The target was an OmpA-like domain-containing protein from Alphaproteobacteria.

Target sequence: MRVNFAFDSAAIALDQKPALRQLCRIMEEMDIKLVRVIGHTDAVGGAAYNQQLSMLRAKEVTRFFADECHIALERLEAVGVGEQFLLNSGNPKADENRRVEFQAVS

Starting minibinder sequence: NSLNLNRRVRFELVLEDPSGFRFIIIAERPLKDALEAVRRFIEYFYGAEPSEVEIYTEDGEEIPFEDVEEYLAEHPGAVFRIRLRQ

Backbone model:
């Protein structure tokens, strides 16, 4: 399962929503106190712009959790890290770098 | 902490799927409950039994699921990386 984004986009694709709903079930059943959603970009464009885009990606996912899964906002944290932590550092422009990742406190 | 049976242990699970997606769990449980918690995270994230995943310690050693409790007792704050067997 992968929560990835098109170039220059923070939109959650329809085919990614089932995976996000599975994460919602985990959050409800496993005593998760807080979920931090961490937004990332590839290395295309300026760092300041990518910081903002990564934060927007994280916020769109937290909004999905709040709206679709009814998870209280105080249990959700959005963090944008721009291009600072590439998944594929050998190919900084690769599609797989445009993603969100999750940390859950249980 | 004061009692072995109720000793709380902190651990981290890095749950990876075949596409490279990661879901990180930062957990604290009494040691007696830690292994069952790991089993349930494996079940809910992968839809899998523990025998269907690989579990790696921070230094890259694969350990069997049944060794997780002992490893955690000896290594407070341990990080386990988990992925489906290929």
């Amino acid at each position: 399962m992968r929560v990835n984004f098109a170039f220059d986009s923070a939109a959650i694709a329809l085919d990614q929503k089932p995976a996000l709903r599975q994460l919602c079930r985990i959050m409800e059943e496993m005593d998760i106190k807080l979920v931090r959603v961490i937004g990332h970009t590839d290395a295309v464009g300026g760092a300041a712009y990518n910081q903002q885009l990564s934060m927007l990606r994280a916020k769109e996912v937290t909004r999905f959790f709040a709206d679709e899964c009814h998870i209280a906002l105080e249990r959700l944290e959005a963090v944008g890290v721009g291009e600072q932590f590439l998944l594929n550092s050998g190919n900084p422009k690769a599609d797989e770098n445009r993603r969100v990742e999750f940390q859950a406190v249980s | 902490n004061s009692l072995n049976l109720n000793r709380r242990v902190r651990f981290e699970l890095v749950l990876e799927d075949p596409s490279g997606f990661r879901f990180i769990i930062i957990a604290e449980r009494p040691l007696k409950d830690a292994l069952e918690a790991v089993r349930r995270f494996i079940e809910y994230f992968y839809g899998a039994e523990p025998s269907e995943v690989e579990i790696y310690t921070e230094d890259g050693e694969e350990i069997p699921f049944e060794d997780v409790e002992e490893y955690l007792a000896e290594h407070p704050g341990a990080v386990f990386r988990i992925r489906l067997r290929q």

All structures and binding changes here came from a computational model that scored predicted interfaces, and none was measured.

The first variant was D17V+S19Y. Binder Asp17, on the first strand, and Ser19, in the following loop, both hydrogen-bonded to the backbone of target Met1, and the Ser19 backbone also bonded to target Arg2. The pair was predicted to impair binding, so the starting design remained the parent, the base for further edits. Neither new residue held a lasting target contact, which suggested that small polar side chains suited the target's exposed backbone better.

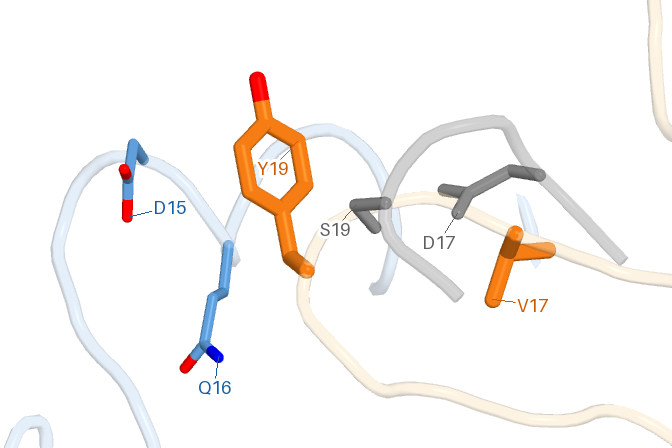
S19Y+D17V near target Asp15 and Gln16, with the old binder laid onto the new pose, old side chains in gray, new ones in orange and target residues in blue. These views use one predicted model apiece and draw its polar contacts as dashes; the discussion ignores those that don't recur across predictions.

In F21W+R40F, binder Phe21 on the second strand had rested against target Met1, Arg2 and Phe102, while Arg40 on the first helix had touched target Met30 and bonded to the Glu29 backbone. The calculation strongly disfavored this variant, and it was dropped. The binder could not be placed reliably, so no contacts were available to explain the loss.

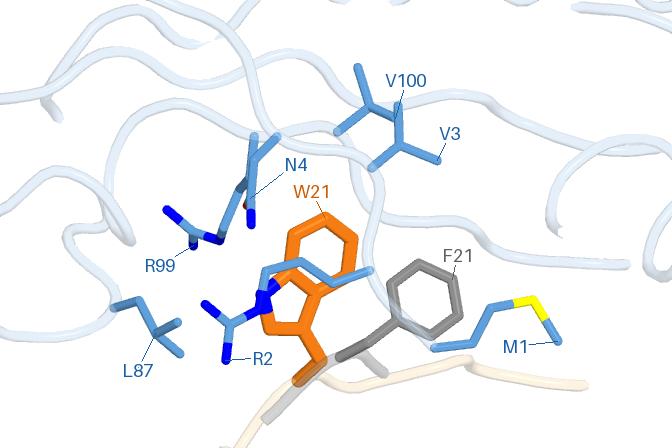
F21W with target Met1, Arg2, Val3 and nearby residues.

S19P+F45L changed binder Ser19, bonded to target Met1 and Arg2, and helix residue Phe45, which lay against target Ile26 and bonded through its backbone to Gln22. The edits were predicted to be harmless but offered no gain, and the parent stayed. Pro19 kept the Arg2 bond and Leu45 the Ile26 contact. The bonds to Met1 and Gln22 disappeared, perhaps offset by binder Arg22 settling against target Glu101.

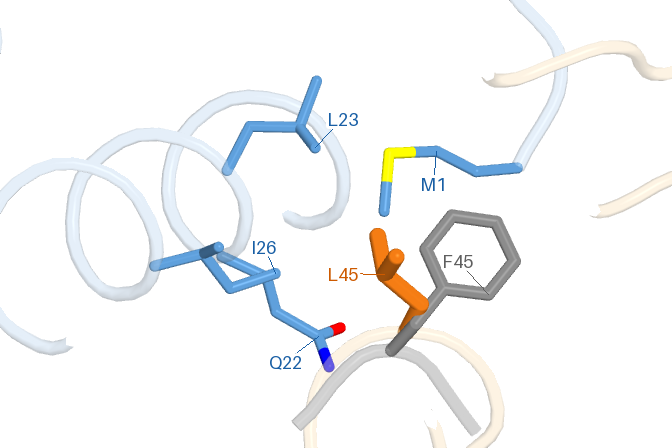
F45L with target Met1, Gln22, Leu23 and Ile26.

Next came I26F+Y44L. Binder Ile26 paired its strand backbone with target Ala104 and Ser106, and helix residue Tyr44 covered target Ile26, Glu29 and Met30, hydrogen-bonding to Glu29. This variant was superior by the score and became the parent. Phe26 kept the pairing and reached target Gln103, taking over that contact from binder Ile24. Leu44 covered the same patch as tyrosine without the Glu29 bond, and binder Arg40 now formed a salt bridge with Glu29. Either the added aromatic surface or the rearrangement along the helix could have been responsible.

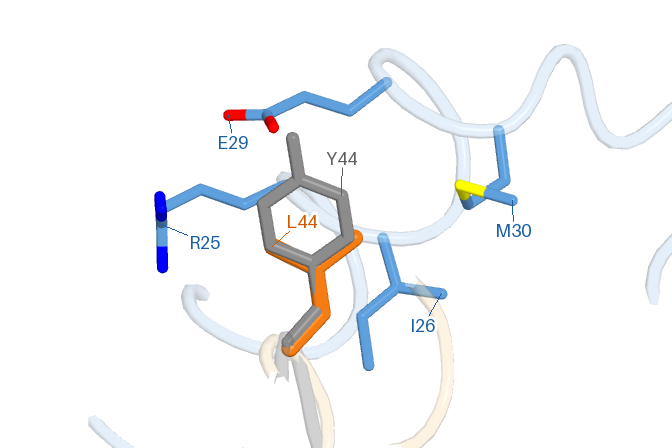
Y44L with target Arg25, Ile26, Glu29 and Met30.

F21L+I24N altered the binder's second strand, where Phe21 touched target Met1, Arg2, Glu101 and Phe102, and Ile24 paired with the backbone of target Phe102 and Ala104. The score was essentially unchanged, and the edits were not kept. Leu21 retained only Phe102, while binder Ser19 drew closer to target Met1 and Arg2. Asn24 touched target Gln103 and preserved the pairing, as might be expected of bonds made by the main chain.

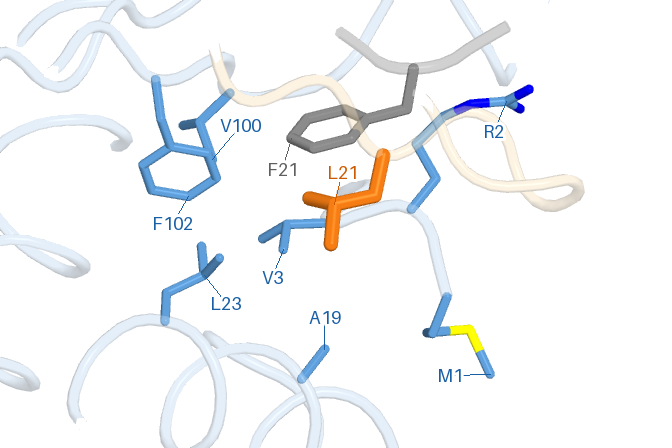
F21L with target Met1, Arg2, Phe102 and their neighbors.

F26Y+E28K involved binder Phe26, which lay on target Gln103 and paired with Ala104 and Ser106, and Glu28, which continued the pairing at Ser106. The result was a predicted loss. The contacts were unchanged and did not explain it, leaving open whether the added hydroxyl or the reversed charge was at fault.

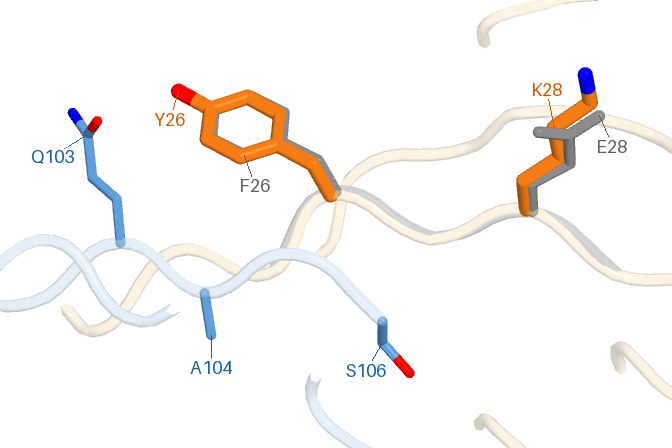
F26Y+E28K with target Gln103, Ala104 and Ser106.

On the binder helix, F41Q+L44N replaced Phe41, which in the parent touched target Ile26, Met30 and Ile32, and Leu44, which touched target Ile26, Glu29 and Met30. The variant was far inferior by the score. Gln41 reached only Met30, Asn44 lost Met30, and the salt bridge from binder Arg40 disappeared. Polar amides were probably poor cover for this largely hydrophobic patch, since burying them costs hydrogen bonds to water.

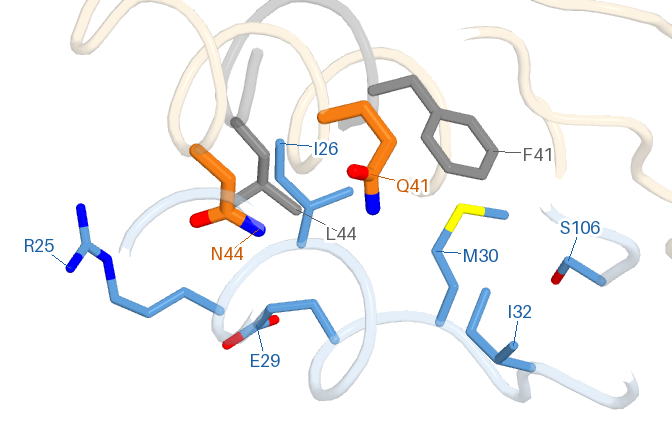
L44N+F41Q with target residues including Ile26, Glu29, Met30 and Ile32.

F41V+L44R changed the same binder pair over target Ile26, Glu29, Met30 and Ile32. It was predicted to impair binding severely. Val41 touched only Met30, and Arg44 traded its packing for a salt bridge with Glu29. Valine was hydrophobic but apparently too short to span the patch, and the new charge pair did not seem to repay the lost nonpolar contact.

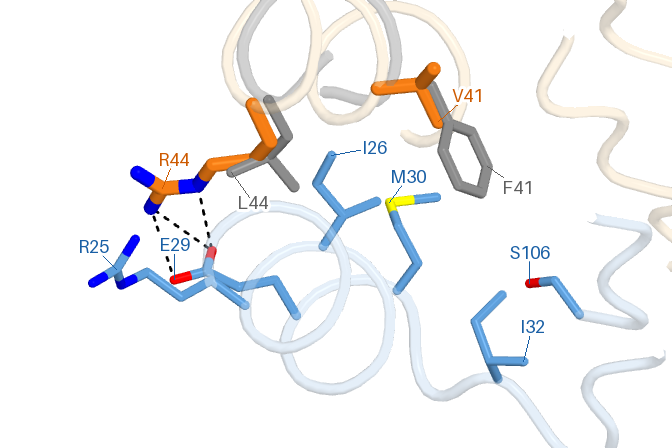
L44R+F41V with target residues including Ile26, Glu29, Met30 and Ile32.

R22I+F41N combined an edit at binder strand residue Arg22, which only grazed target Glu101 and Phe102, with one at Phe41, seated on target Ile26, Met30 and Ile32. A large predicted loss followed. The modelled placement was too uncertain to give contacts. The result fitted a need for a large hydrophobic residue at position 41, although Phe41 had not been changed alone.

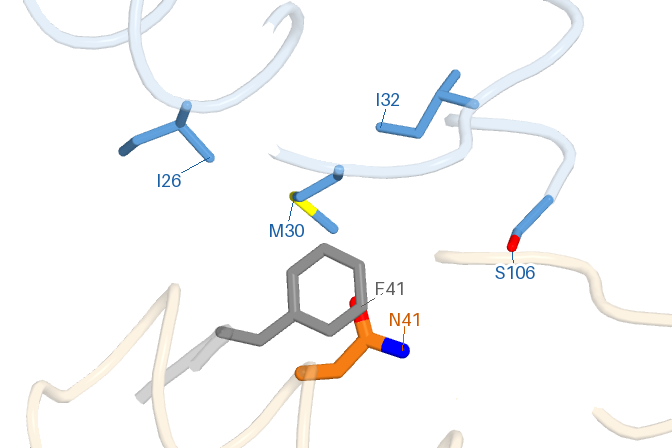
F41N with target Ile26, Met30, Ile32 and Ser106.

In F23R+F26L, binder Phe23 had pointed from the second strand toward target Leu23, Ile26, Phe102 and Ala104, and binder Phe26 had lain on target Gln103. The calculation heavily disfavored the pair. Arg23 touched only target Met1, while Leu26 kept the backbone pairing but lost Gln103. A charged side chain was probably ill suited to the nonpolar groove between the target's helix and strand.

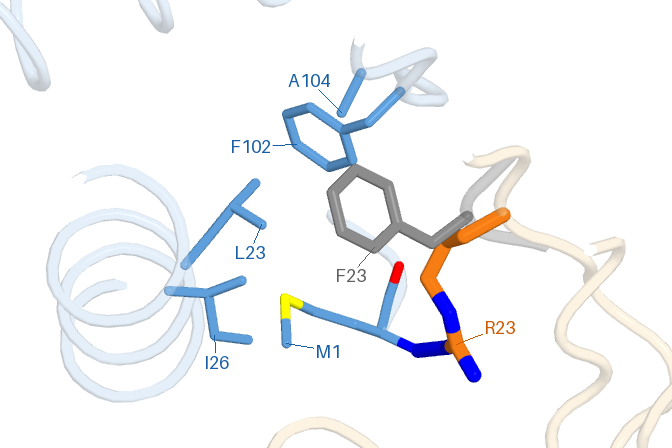
F23R with target Met1, Leu23, Ile26, Phe102 and Ala104.

S19D+F23L changed binder Ser19, whose backbone bonded to target Arg2, and Phe23, which sat in that same groove. The edits were predicted to improve binding, and this variant became the parent. Asp19 lay against target Met1 and hydrogen-bonded to its backbone. Binder Leu23 touched target Leu23 and Phe102 but no longer reached Ile26 or Ala104. Leucine seemed sufficient for the groove, and aspartate may have secured the loop, but their contributions could not be separated.

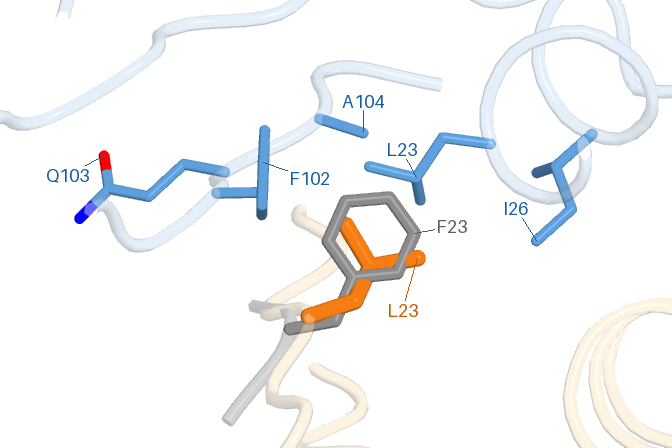
F23L with target Leu23, Ile26, Phe102, Gln103 and Ala104.

I24T+I25V shortened adjacent binder strand residues: Ile24, paired with target Phe102 and Ala104, and Ile25, in marginal contact with target Ala104 and Ser106. The calculation was indifferent, so the parent was retained. Both new residues behaved like the old ones, although binder Leu44 slipped off target Ile26. Neither isoleucine side chain appeared essential.

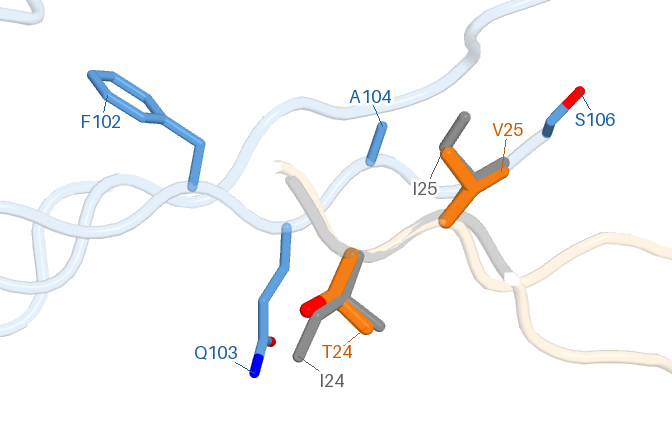
I24T+I25V with target Phe102, Gln103, Ala104 and Ser106.

R22Y+A37M lay at the rim of the interface, where binder Arg22 brushed target Glu101 and Phe102, and binder helix residue Ala37 brushed target Met30. This combination was predicted to be harmful. Tyr22 and Met37 remained peripheral, and binder Asp19 lost its hold on target Met1. That indirect change may have accounted for the cost.

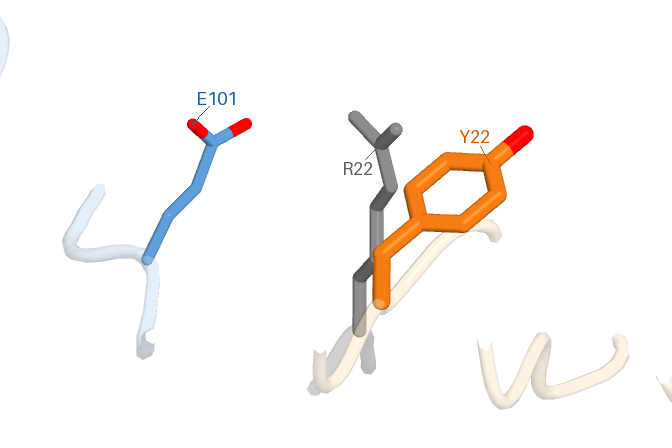
R22Y with target Glu101.

G20D+I24L replaced binder Gly20, which began the second strand and scarcely reached target Arg2, and Ile24, paired with target Phe102 and Ala104. By the score, the variant was inferior to the parent. Asp20 met target Leu87, and Leu24 kept the pairing and added target Gln103, but binder Asp19 again let go of target Met1. Glycine permits unusual backbone angles, so replacing it may have reshaped the adjoining loop.

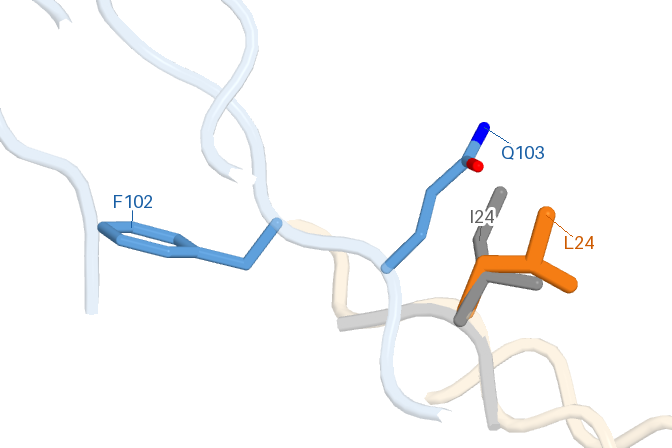
I24L with target Phe102 and Gln103.

In D17N+R22Y, binder Asp17 had bonded to the backbone of target Met1, and Arg22 had lightly touched target Glu101 and Phe102. The calculation disfavored the edits. Tyr22 made a backbone bond with Met1, but Asn17 had no persistent contact and binder Asp19 lost Met1. The charge at position 17 may have mattered, though Asp19 had also disengaged in the earlier variant containing R22Y.

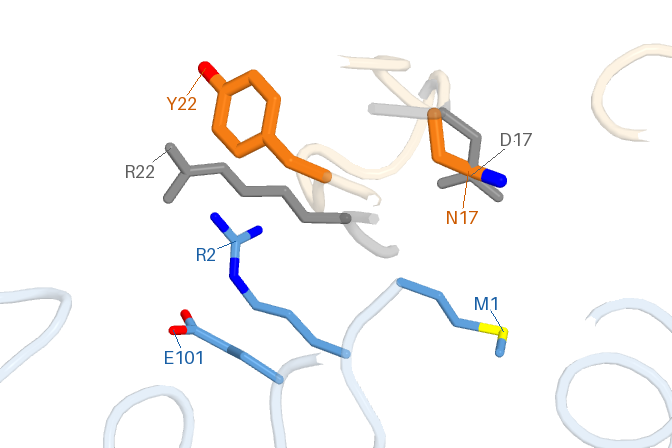
R22Y+D17N with target Met1, Arg2 and Glu101.

I24S+F45N put polar residues at binder Ile24, paired with target Phe102 and Ala104, and Phe45, which leaned on target Ile26. Binding was predicted to suffer. Ser24 kept the pairing and touched target Gln103, while Asn45 kept the backbone bond to target Gln22 but lost Ile26. Because polar residues at 24 and leucine at 45 had been tolerated, lost hydrophobic contact at 45 was the likelier cause.

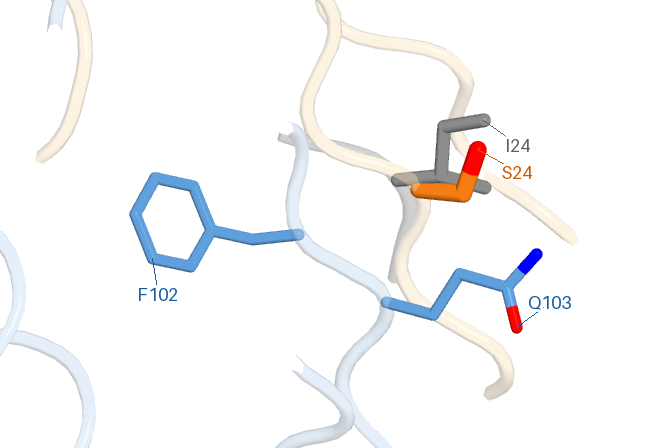
I24S with target Phe102 and Gln103.

L23I+F26Q changed binder Leu23, which touched target Leu23 and Phe102, and binder Phe26, which covered target Gln103. The outcome was a predicted loss, and the parent stood. Ile23 retained only Phe102, and Gln26 kept its backbone bonds without touching Gln103. The thinner packing apparently outweighed a new salt bridge between binder Arg22 and target Glu101.

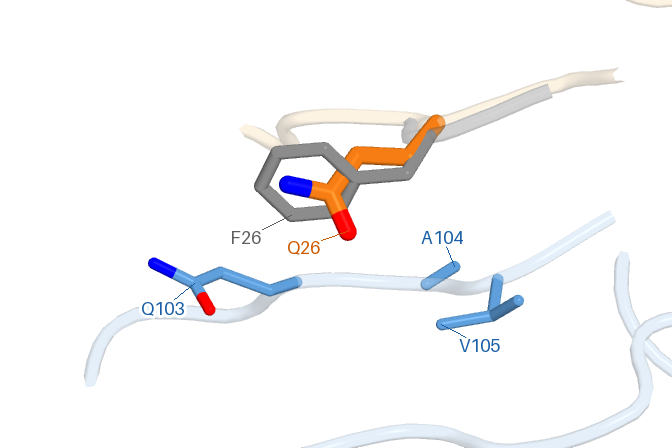
F26Q with target Gln103, Ala104 and Val105.

The best design overall carried S19D+F23L+I26F+Y44L. It was far superior to the starting design by the score, and its interface was predicted with confidence.

Final sequence: NSLNLNRRVRFELVLEDPDGFRLIIFAERPLKDALEAVRRFIELFYGAEPSEVEIYTEDGEEIPFEDVEEYLAEHPGAVFRIRLRQ

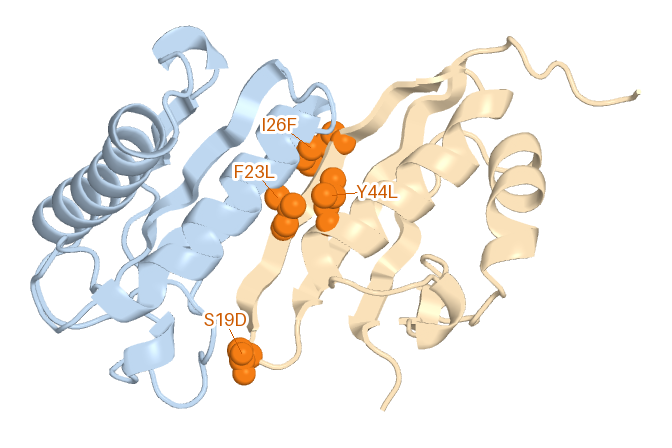
The whole final complex, with the target in pale blue, the binder in pale orange and the side chains that differ from the start as orange spheres.

The predictions favored a binder that paired a strand with target Phe102, Ala104 and Ser106 through the backbone of positions 24, 26 and 28, with binder Arg29 also holding Ser106. Along that strand they favored hydrophobic residues at 21 and 23 against target Phe102, with leucine sufficient at either, and phenylalanine at 26 over target Gln103. Position 24 tolerated polar side chains. On the binder helix, they favored Phe41, Leu44 and a hydrophobic residue at 45 over the patch of target Ile26, Met30 and Ile32, with binder Arg40 meeting target Glu29. Around the loop, they favored aspartates at 17 and 19 bonded to the backbone of target Met1.

The calculation disfavored variants with polar or charged residues at binder positions 23, 41 or 45, a short side chain at 41, asparagine or arginine at 44, or edits that pulled Asp19 away from target Met1. New salt bridges did not rescue variants that gave up hydrophobic packing. Since every edit was tested with a partner, these preferences at single positions remained inferences.